# Fitting a nanobody to a carrier domain

Let's start with an aspartate. It sits just past the end of a helix, where the chain turns into a long loop, on a surface that mixes acidic and hydrophobic side chains. That surface belongs to our target, a carrier domain-containing protein from a Gemmatimonadota bacterium.

Here is the target: MERSELLKLALETLADYDTMMPSGPPDTLDEATVLFGPEGVFDSIGLVSFIAELEEAVNDEARAEITIADERALSAEKSPFRSLGALVDHVADRLGDG

And here is our starting nanobody: QVQLVESGGGVVQAGGSLRLSCAASGSSGGLVQEAWYRQAPGNVRRLVAAIFLFKEFFNYEDSVRGRFTISRDNAENTVSLQMNSLKPEDTAIYYCNVWSFVPGPGRLRSSWGQGTQVTVSS

Computed backbone of the complex, before any changes:
Amino acid sequence: MERSELLKLALETLADYDTMMPSGPPDTLDEATVLFGPEGVFDSIGLVSFIAELEEAVNDEARAEITIADERALSAEKSPFRSLGALVDHVADRLGDG
Amino acid sequence: QVQLVESGGGVVQAGGSLRLSCAASGSSGGLVQEAWYRQAPGNVRRLVAAIFLFKEFFNYEDSVRGRFTISRDNAENTVSLQMNSLKPEDTAIYYCNVWSFVPGPGRLRSSWGQGTQVTVSS
């Protein structure tokens, strides 16, 4: 998948989860949107739910079997869950491995 | 930019019906989600019903399931909420909401209408 297509899918998925954002969604969503932590749109439950849904959507669209939140992601020096763009980059890297 | 105008609110007796409409104007291409929310006095705005256009399914708050129906008219670029068997608990300001892609790099924008009052008398 091209990165632009992956970003589009991630944005569509993120909008589906606007009701799980404890402080409500921001007026705009883009790759700079902070997912978790200070100023993040999700708490841990919302993040896990979003990641699971995105993983399913990506695997379906790309006909892949990647895992987004695995041991490699948890041990990374730079969290892929800090922003949507970082997550998209992480997913693109995982798709390139396969 | 999408501009949303709600209509169809009013005062109705318990057991009655109302149909809300939301007309979208402006650059409305790239719609991802359309929804109705409501806010009762002293409460937060809560989802009532949504159409998820990319997943092609509907979601309803449990308390309105079977009584309310969200629908879309593509020709008129409107989304409607048919509200049947209305109860006093349904009294609220109802807001139309959309998520849509805006021109340029991948970005979604949430747009809200001004709201329309629905009052259900017992």

Nothing here is measured: every structure and every change in binding is a model's prediction. Numbering runs sequentially along each chain, without an antibody scheme.

Our aspartate is target D18. At the outset it takes a hydrogen bond from W99 in the nanobody's CDR3, the binding loop that also runs alongside target residues 27 to 30. CDR1 and CDR2 meet the helix around target E12 and D16. All mutations are in the nanobody, and we compare each design with the parent sequence, meaning the best one so far.

## 1. Position 107

We begin in CDR3 with R to V at position 107, and predicted affinity decreases. The arginine lies against target T28 and D30, whereas the valine design cannot be placed reliably. A short, neutral side chain probably suits this acidic loop less well, so we keep arginine.

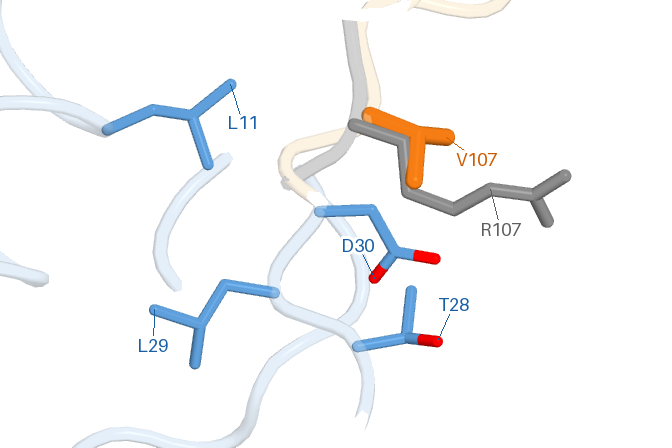
R to V at position 107, with the old side chain gray, the new one orange, and target L11, T28, L29 and D30 blue. Here and below, any dashes link polar atoms that lie close in one sampled model; the text counts only contacts that most of the models share.

## 2. Position 110

S to K at position 110, also in CDR3, is expected to enhance affinity greatly. Serine rests against target D27, and their backbones share a hydrogen bond. Lysine keeps that bond, contacts target P25 and forms a salt bridge with D18. Binder Q33 also gains a hydrogen bond to the backbone of target A15. Length and positive charge both seem useful here, and K110 joins the parent sequence.

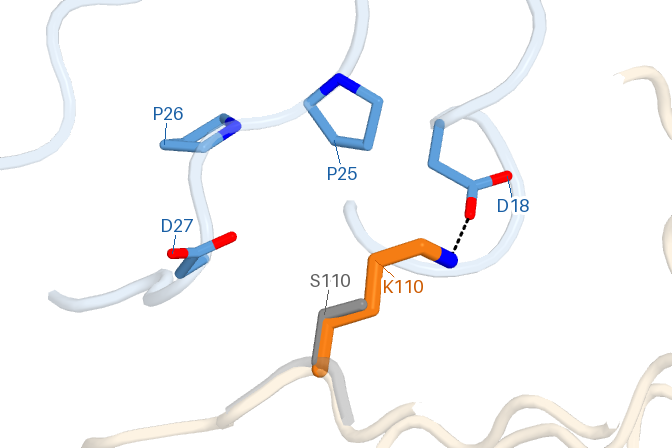
S to K at position 110, beside target D18, P25, P26 and D27.

## 3. Positions 32 and 99

Now take V to H at position 32, in CDR1, with W to V at position 99. This design underperforms badly in silico. In the parent sequence, V32 touches target E12, while W99 spans target A15, D18, P25, D27 and L29. No convincing complex emerges after the change. We might suspect the missing ring, but this pair cannot assign blame.

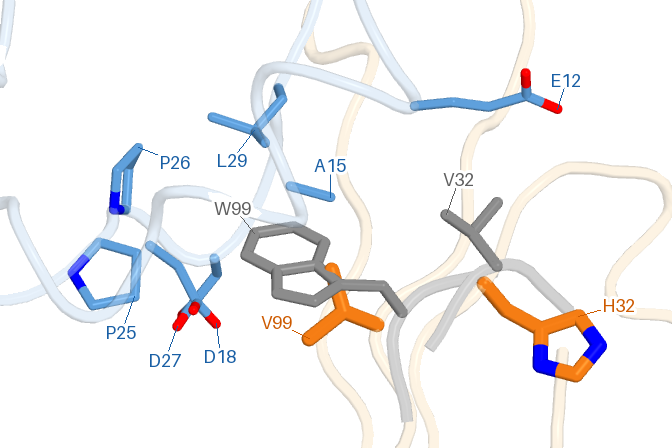
V to H at position 32 and W to V at position 99, overlaid on the earlier pose near target E12, A15, D18 and P25.

## 4. Position 109

With R to K at position 109, predicted affinity is essentially unchanged. Either CDR3 side chain only grazes target D27 and T28, and the charge is preserved, so little seems to be at stake. Arginine stays.

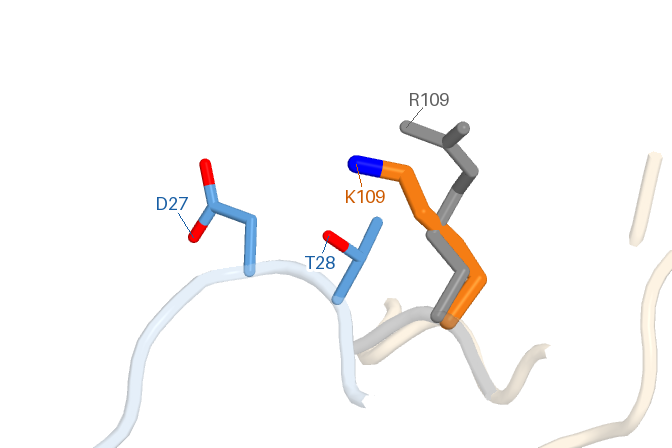
R to K at position 109, near target D27 and T28.

## 5. Position 99

What about W to V at position 99 alone? The predicted effect is strongly negative. The nanobody adopts a different pose, with valine against target V48, away from the tryptophan's former partners. So this mutation is enough for a large loss, presumably because valine can neither span helix and loop nor donate a hydrogen bond to target D18.

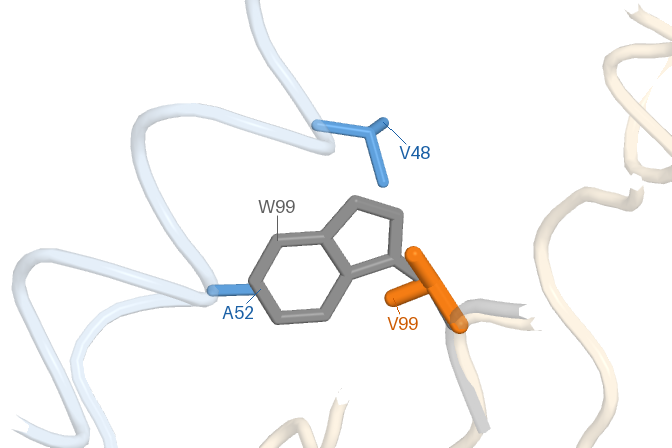
W to V at position 99, with the old binder overlaid on the new pose near target V48 and A52.

## 6. Position 106

G to Y at position 106, in CDR3, has a roughly neutral predicted effect. Glycine skims target L7, L11 and residues 29 to 31, while tyrosine settles against target S4 and L7. The contacts don't explain why the added packing brings no gain, and we retain glycine.

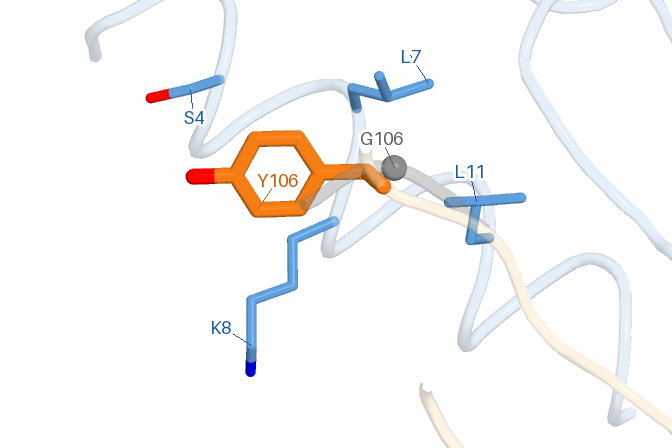
G to Y at position 106, with target S4, L7, K8 and L11.

## 7. Position 108

Next comes L to F at position 108, and predicted affinity decreases sharply. This CDR3 leucine nestles against target L11 and L29, and its backbone hydrogen-bonds to that of L29. With phenylalanine, the model finds no dependable arrangement. Both residues are hydrophobic, so the likely difficulty is fitting a larger, rigid ring here.

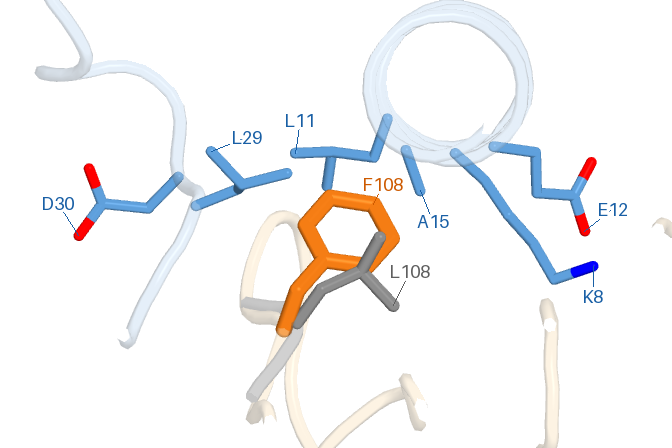
L to F at position 108, overlaid on the earlier pose near target L11, A15 and L29.

## 8. Position 101

F to L at position 101 is expected to reduce affinity substantially. The CDR3 phenylalanine lies along the target helix at K8, L11 and E12, and leucine leaves the nanobody's placement uncertain. A flat aromatic face may cover this stretch better than a branched side chain does.

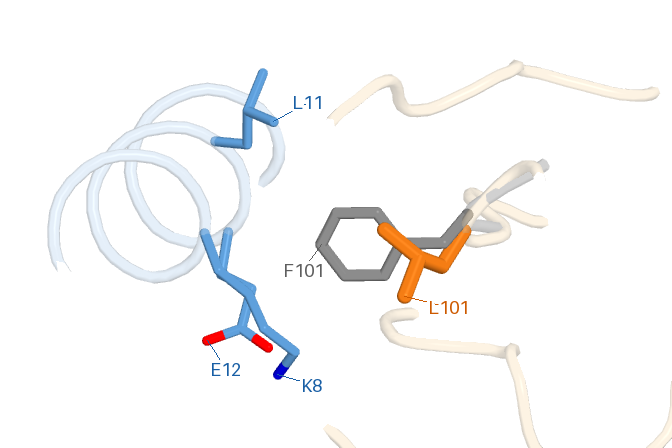
F to L at position 101, beside target K8, L11 and E12.

## 9. Position 101

With F to Y at position 101, the design outperforms the parent sequence in silico. Where phenylalanine touches target K8, L11 and E12, tyrosine concentrates on E12, both packing against it and hydrogen-bonding to it. Binder W99 also picks up target T28. The likely advantage is keeping the ring while offering a hydroxyl to an acidic neighbor. We carry Y101 forward.

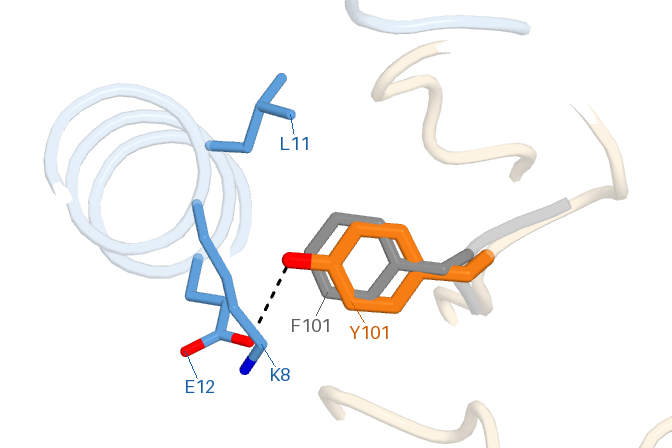
F to Y at position 101, beside target K8, L11 and E12.

## 10. Positions 55 and 99

Here we pair K to R at position 55, in CDR2, with W to L at position 99. The predicted effect is negative. Arginine keeps lysine's salt bridge to target E53 and adds one to D16. Leucine, however, touches only target A15, giving up the tryptophan's loop contacts and its bond to D18.

Elsewhere, binder Q33, F52 and K110 gain contacts with target D18, A15 and D27, respectively. These gains may only partly offset the lost ring, though we cannot separate the two mutations. Neither is kept.

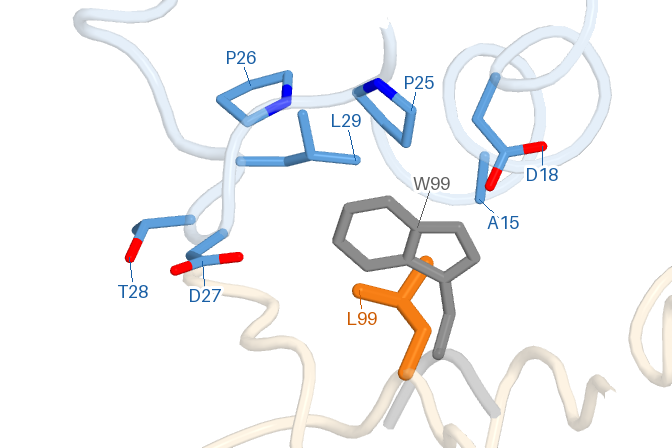
W to L at position 99, with target A15, D18 and residues 25 to 29.

## 11. Positions 54 and 108

Combine F to N at position 54, in CDR2, with L to Y at position 108, and predicted affinity decreases steeply. In the parent sequence, F54 leans on target E12 and L108 on target L11 and L29. The new design has no reliable pose, and disturbing either patch could be responsible.

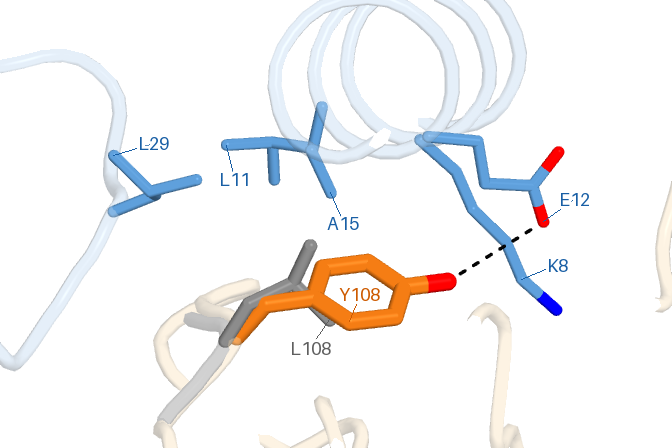
L to Y at position 108, near target L11, E12 and L29.

## 12. Position 99

W to K at position 99 underperforms by a wide margin in silico. Tryptophan's contacts stretch from target A15 to L29, while lysine yields no trustworthy complex. Although target D18 is close by, positive charge apparently cannot replace a broad ring.

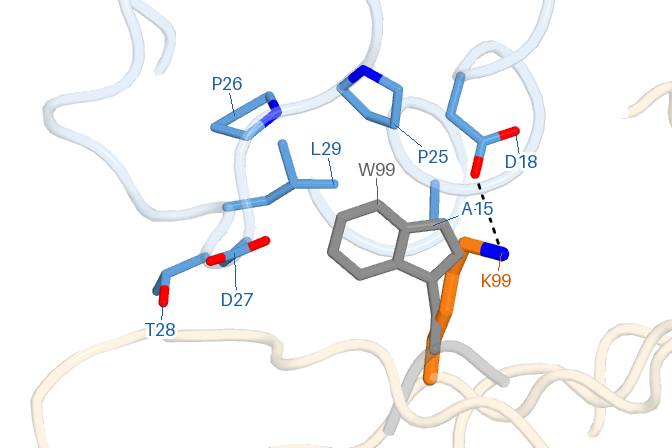
W to K at position 99, with target A15, D18 and residues 25 to 29.

## 13. Positions 54 and 101

For F to E at position 54 together with Y to N at position 101, the predicted effect is strongly negative. Both original rings contact target E12. Glutamate now puts a negative charge beside it, and asparagine finds no lasting partner. Binder Q33 also loses its bond to target A15, and binder L108 its packing against target L29. Repulsion and lost packing plausibly both contribute.

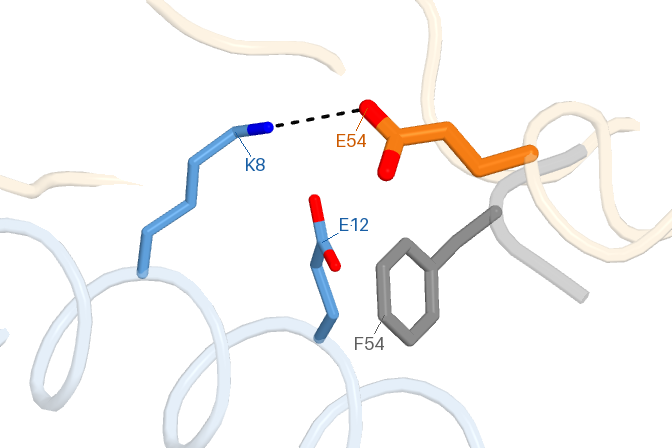
F to E at position 54, with the old binder overlaid on the new pose near target K8 and E12.

## 14. Position 99

W to S at position 99 is expected to reduce affinity greatly. The model cannot place this nanobody with confidence. Serine can donate a hydrogen bond, as tryptophan does to target D18, but it is probably far too small to cover the surrounding surface.

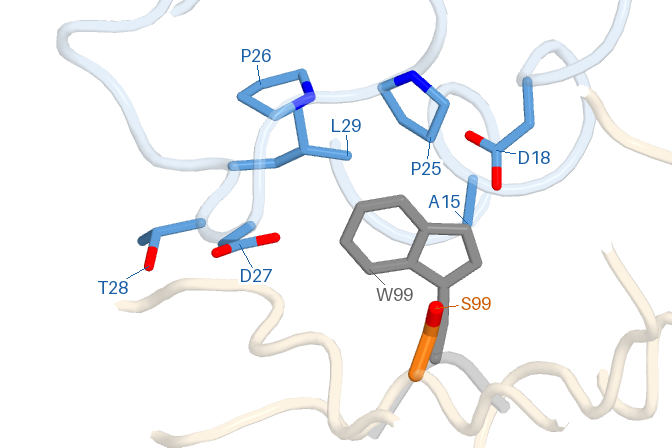
W to S at position 99, with target A15, D18 and residues 25 to 29.

## 15. Position 108

Now consider L to Y at position 108 by itself: it underperforms severely in silico. Leucine's fit against target L11 and L29 gives way to an uncertain complex, even with binder F54 intact. Together with the phenylalanine result, this suggests a space that accommodates aromatic rings poorly.

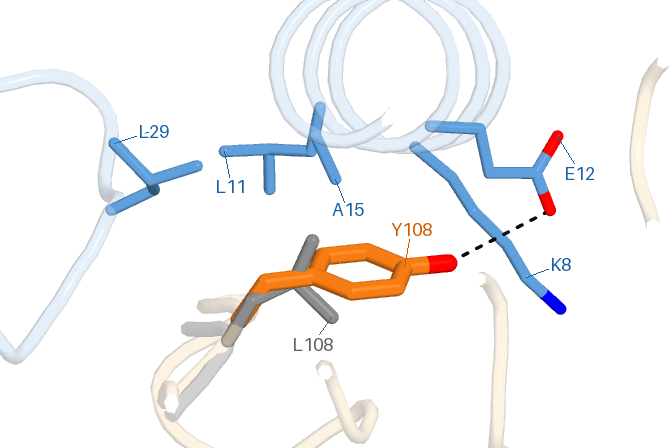
L to Y at position 108, with target K8, L11, E12, A15 and L29.

## 16. Positions 108 and 109

With L to P at position 108 and R to K at position 109, predicted affinity decreases sharply. No credible pose emerges. The lysine mutation, at the fringe of target D27 and T28, is neutral alone in design 4, which points toward proline. It lacks a backbone NH and constrains the chain, so it could disrupt leucine's backbone pairing with target L29 as well as the packing.

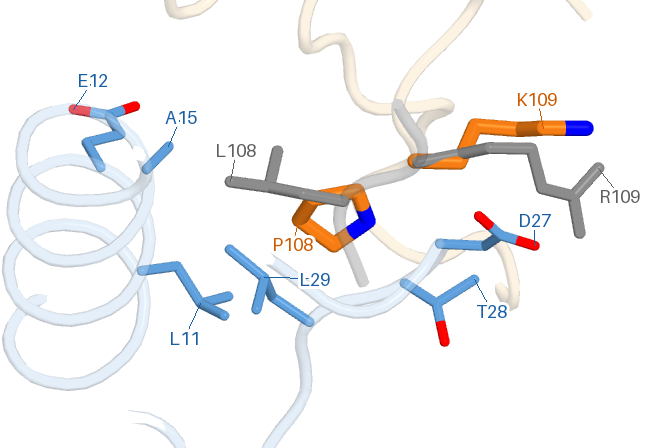
L to P at position 108 and R to K at position 109, overlaid on the earlier pose near target L11, D27, T28 and L29.

## 17. Positions 33 and 52

Q to R at position 33, in CDR1, comes with F to N at position 52, in CDR2. Predicted affinity increases. Arginine trades glutamine's bond to the backbone of target A15 for a salt bridge with D18, while asparagine touches target D16, as phenylalanine does.

The neighbors adjust, too. Binder Y37, in the framework, now hydrogen-bonds to target D18, which loses its packing with binder W99 and its salt bridge with binder K110. That lysine instead bonds to the backbone of target P25 and rests against D27. This rearranged network may explain the gain, but neither mutation is tested alone. We keep both.

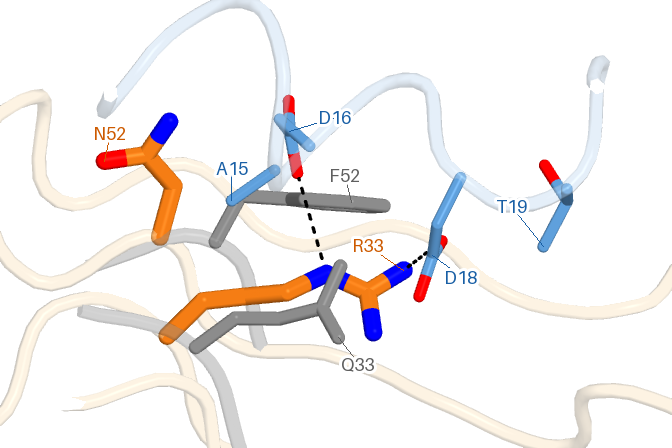
Q to R at position 33 and F to N at position 52, with target A15, D16, D18 and T19.

## What this target asks of a binder

Design 17 is our best overall, and it far outperforms the starting nanobody in silico. Its new residues are R33, N52, Y101 and K110.

Here is its sequence: QVQLVESGGGVVQAGGSLRLSCAASGSSGGLVREAWYRQAPGNVRRLVAAINLFKEFFNYEDSVRGRFTISRDNAENTVSLQMNSLKPEDTAIYYCNVWSYVPGPGRLRKSWGQGTQVTVSS

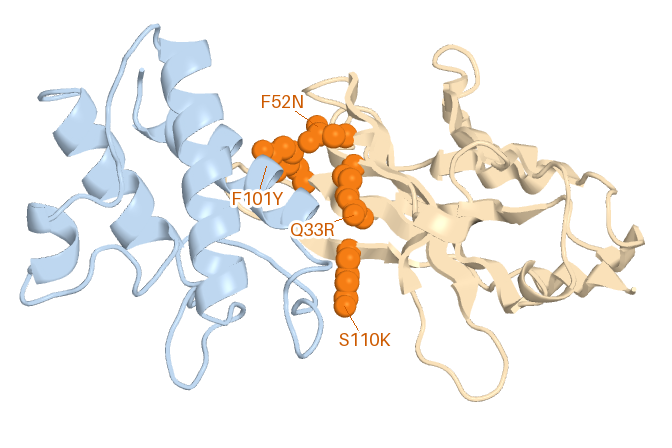
The whole final complex, with the target pale blue, the binder pale orange, and side chains that differ from the start as orange spheres.

So what do the predictions favor? First, a closely fitted CDR3. Tryptophan at 99 spans helix and loop while bonding to target D18. Leucine at 108 meets target L11 and pairs its backbone with L29. Position 101 prefers an aromatic ring, especially tyrosine, which can bond to target E12.

Second, they favor positive charges and hydrogen-bond donors around that core. Binder R33, K55 and R107 pair with target D18, E53 and D30, respectively, while binder K110 holds the target loop at P25 and D27. Positions 106 and 109 tolerate the mutations tried, without benefit.

Finally, they argue against smaller residues at 99, aromatics or probably proline at 108, valine at 107, and removing the ring at 101. An acidic residue facing target E12 also looks unfavorable, though that evidence comes from a paired mutation. On this surface, the predictions favor preserving the shape of the hydrophobic core and giving the surrounding acids complementary partners.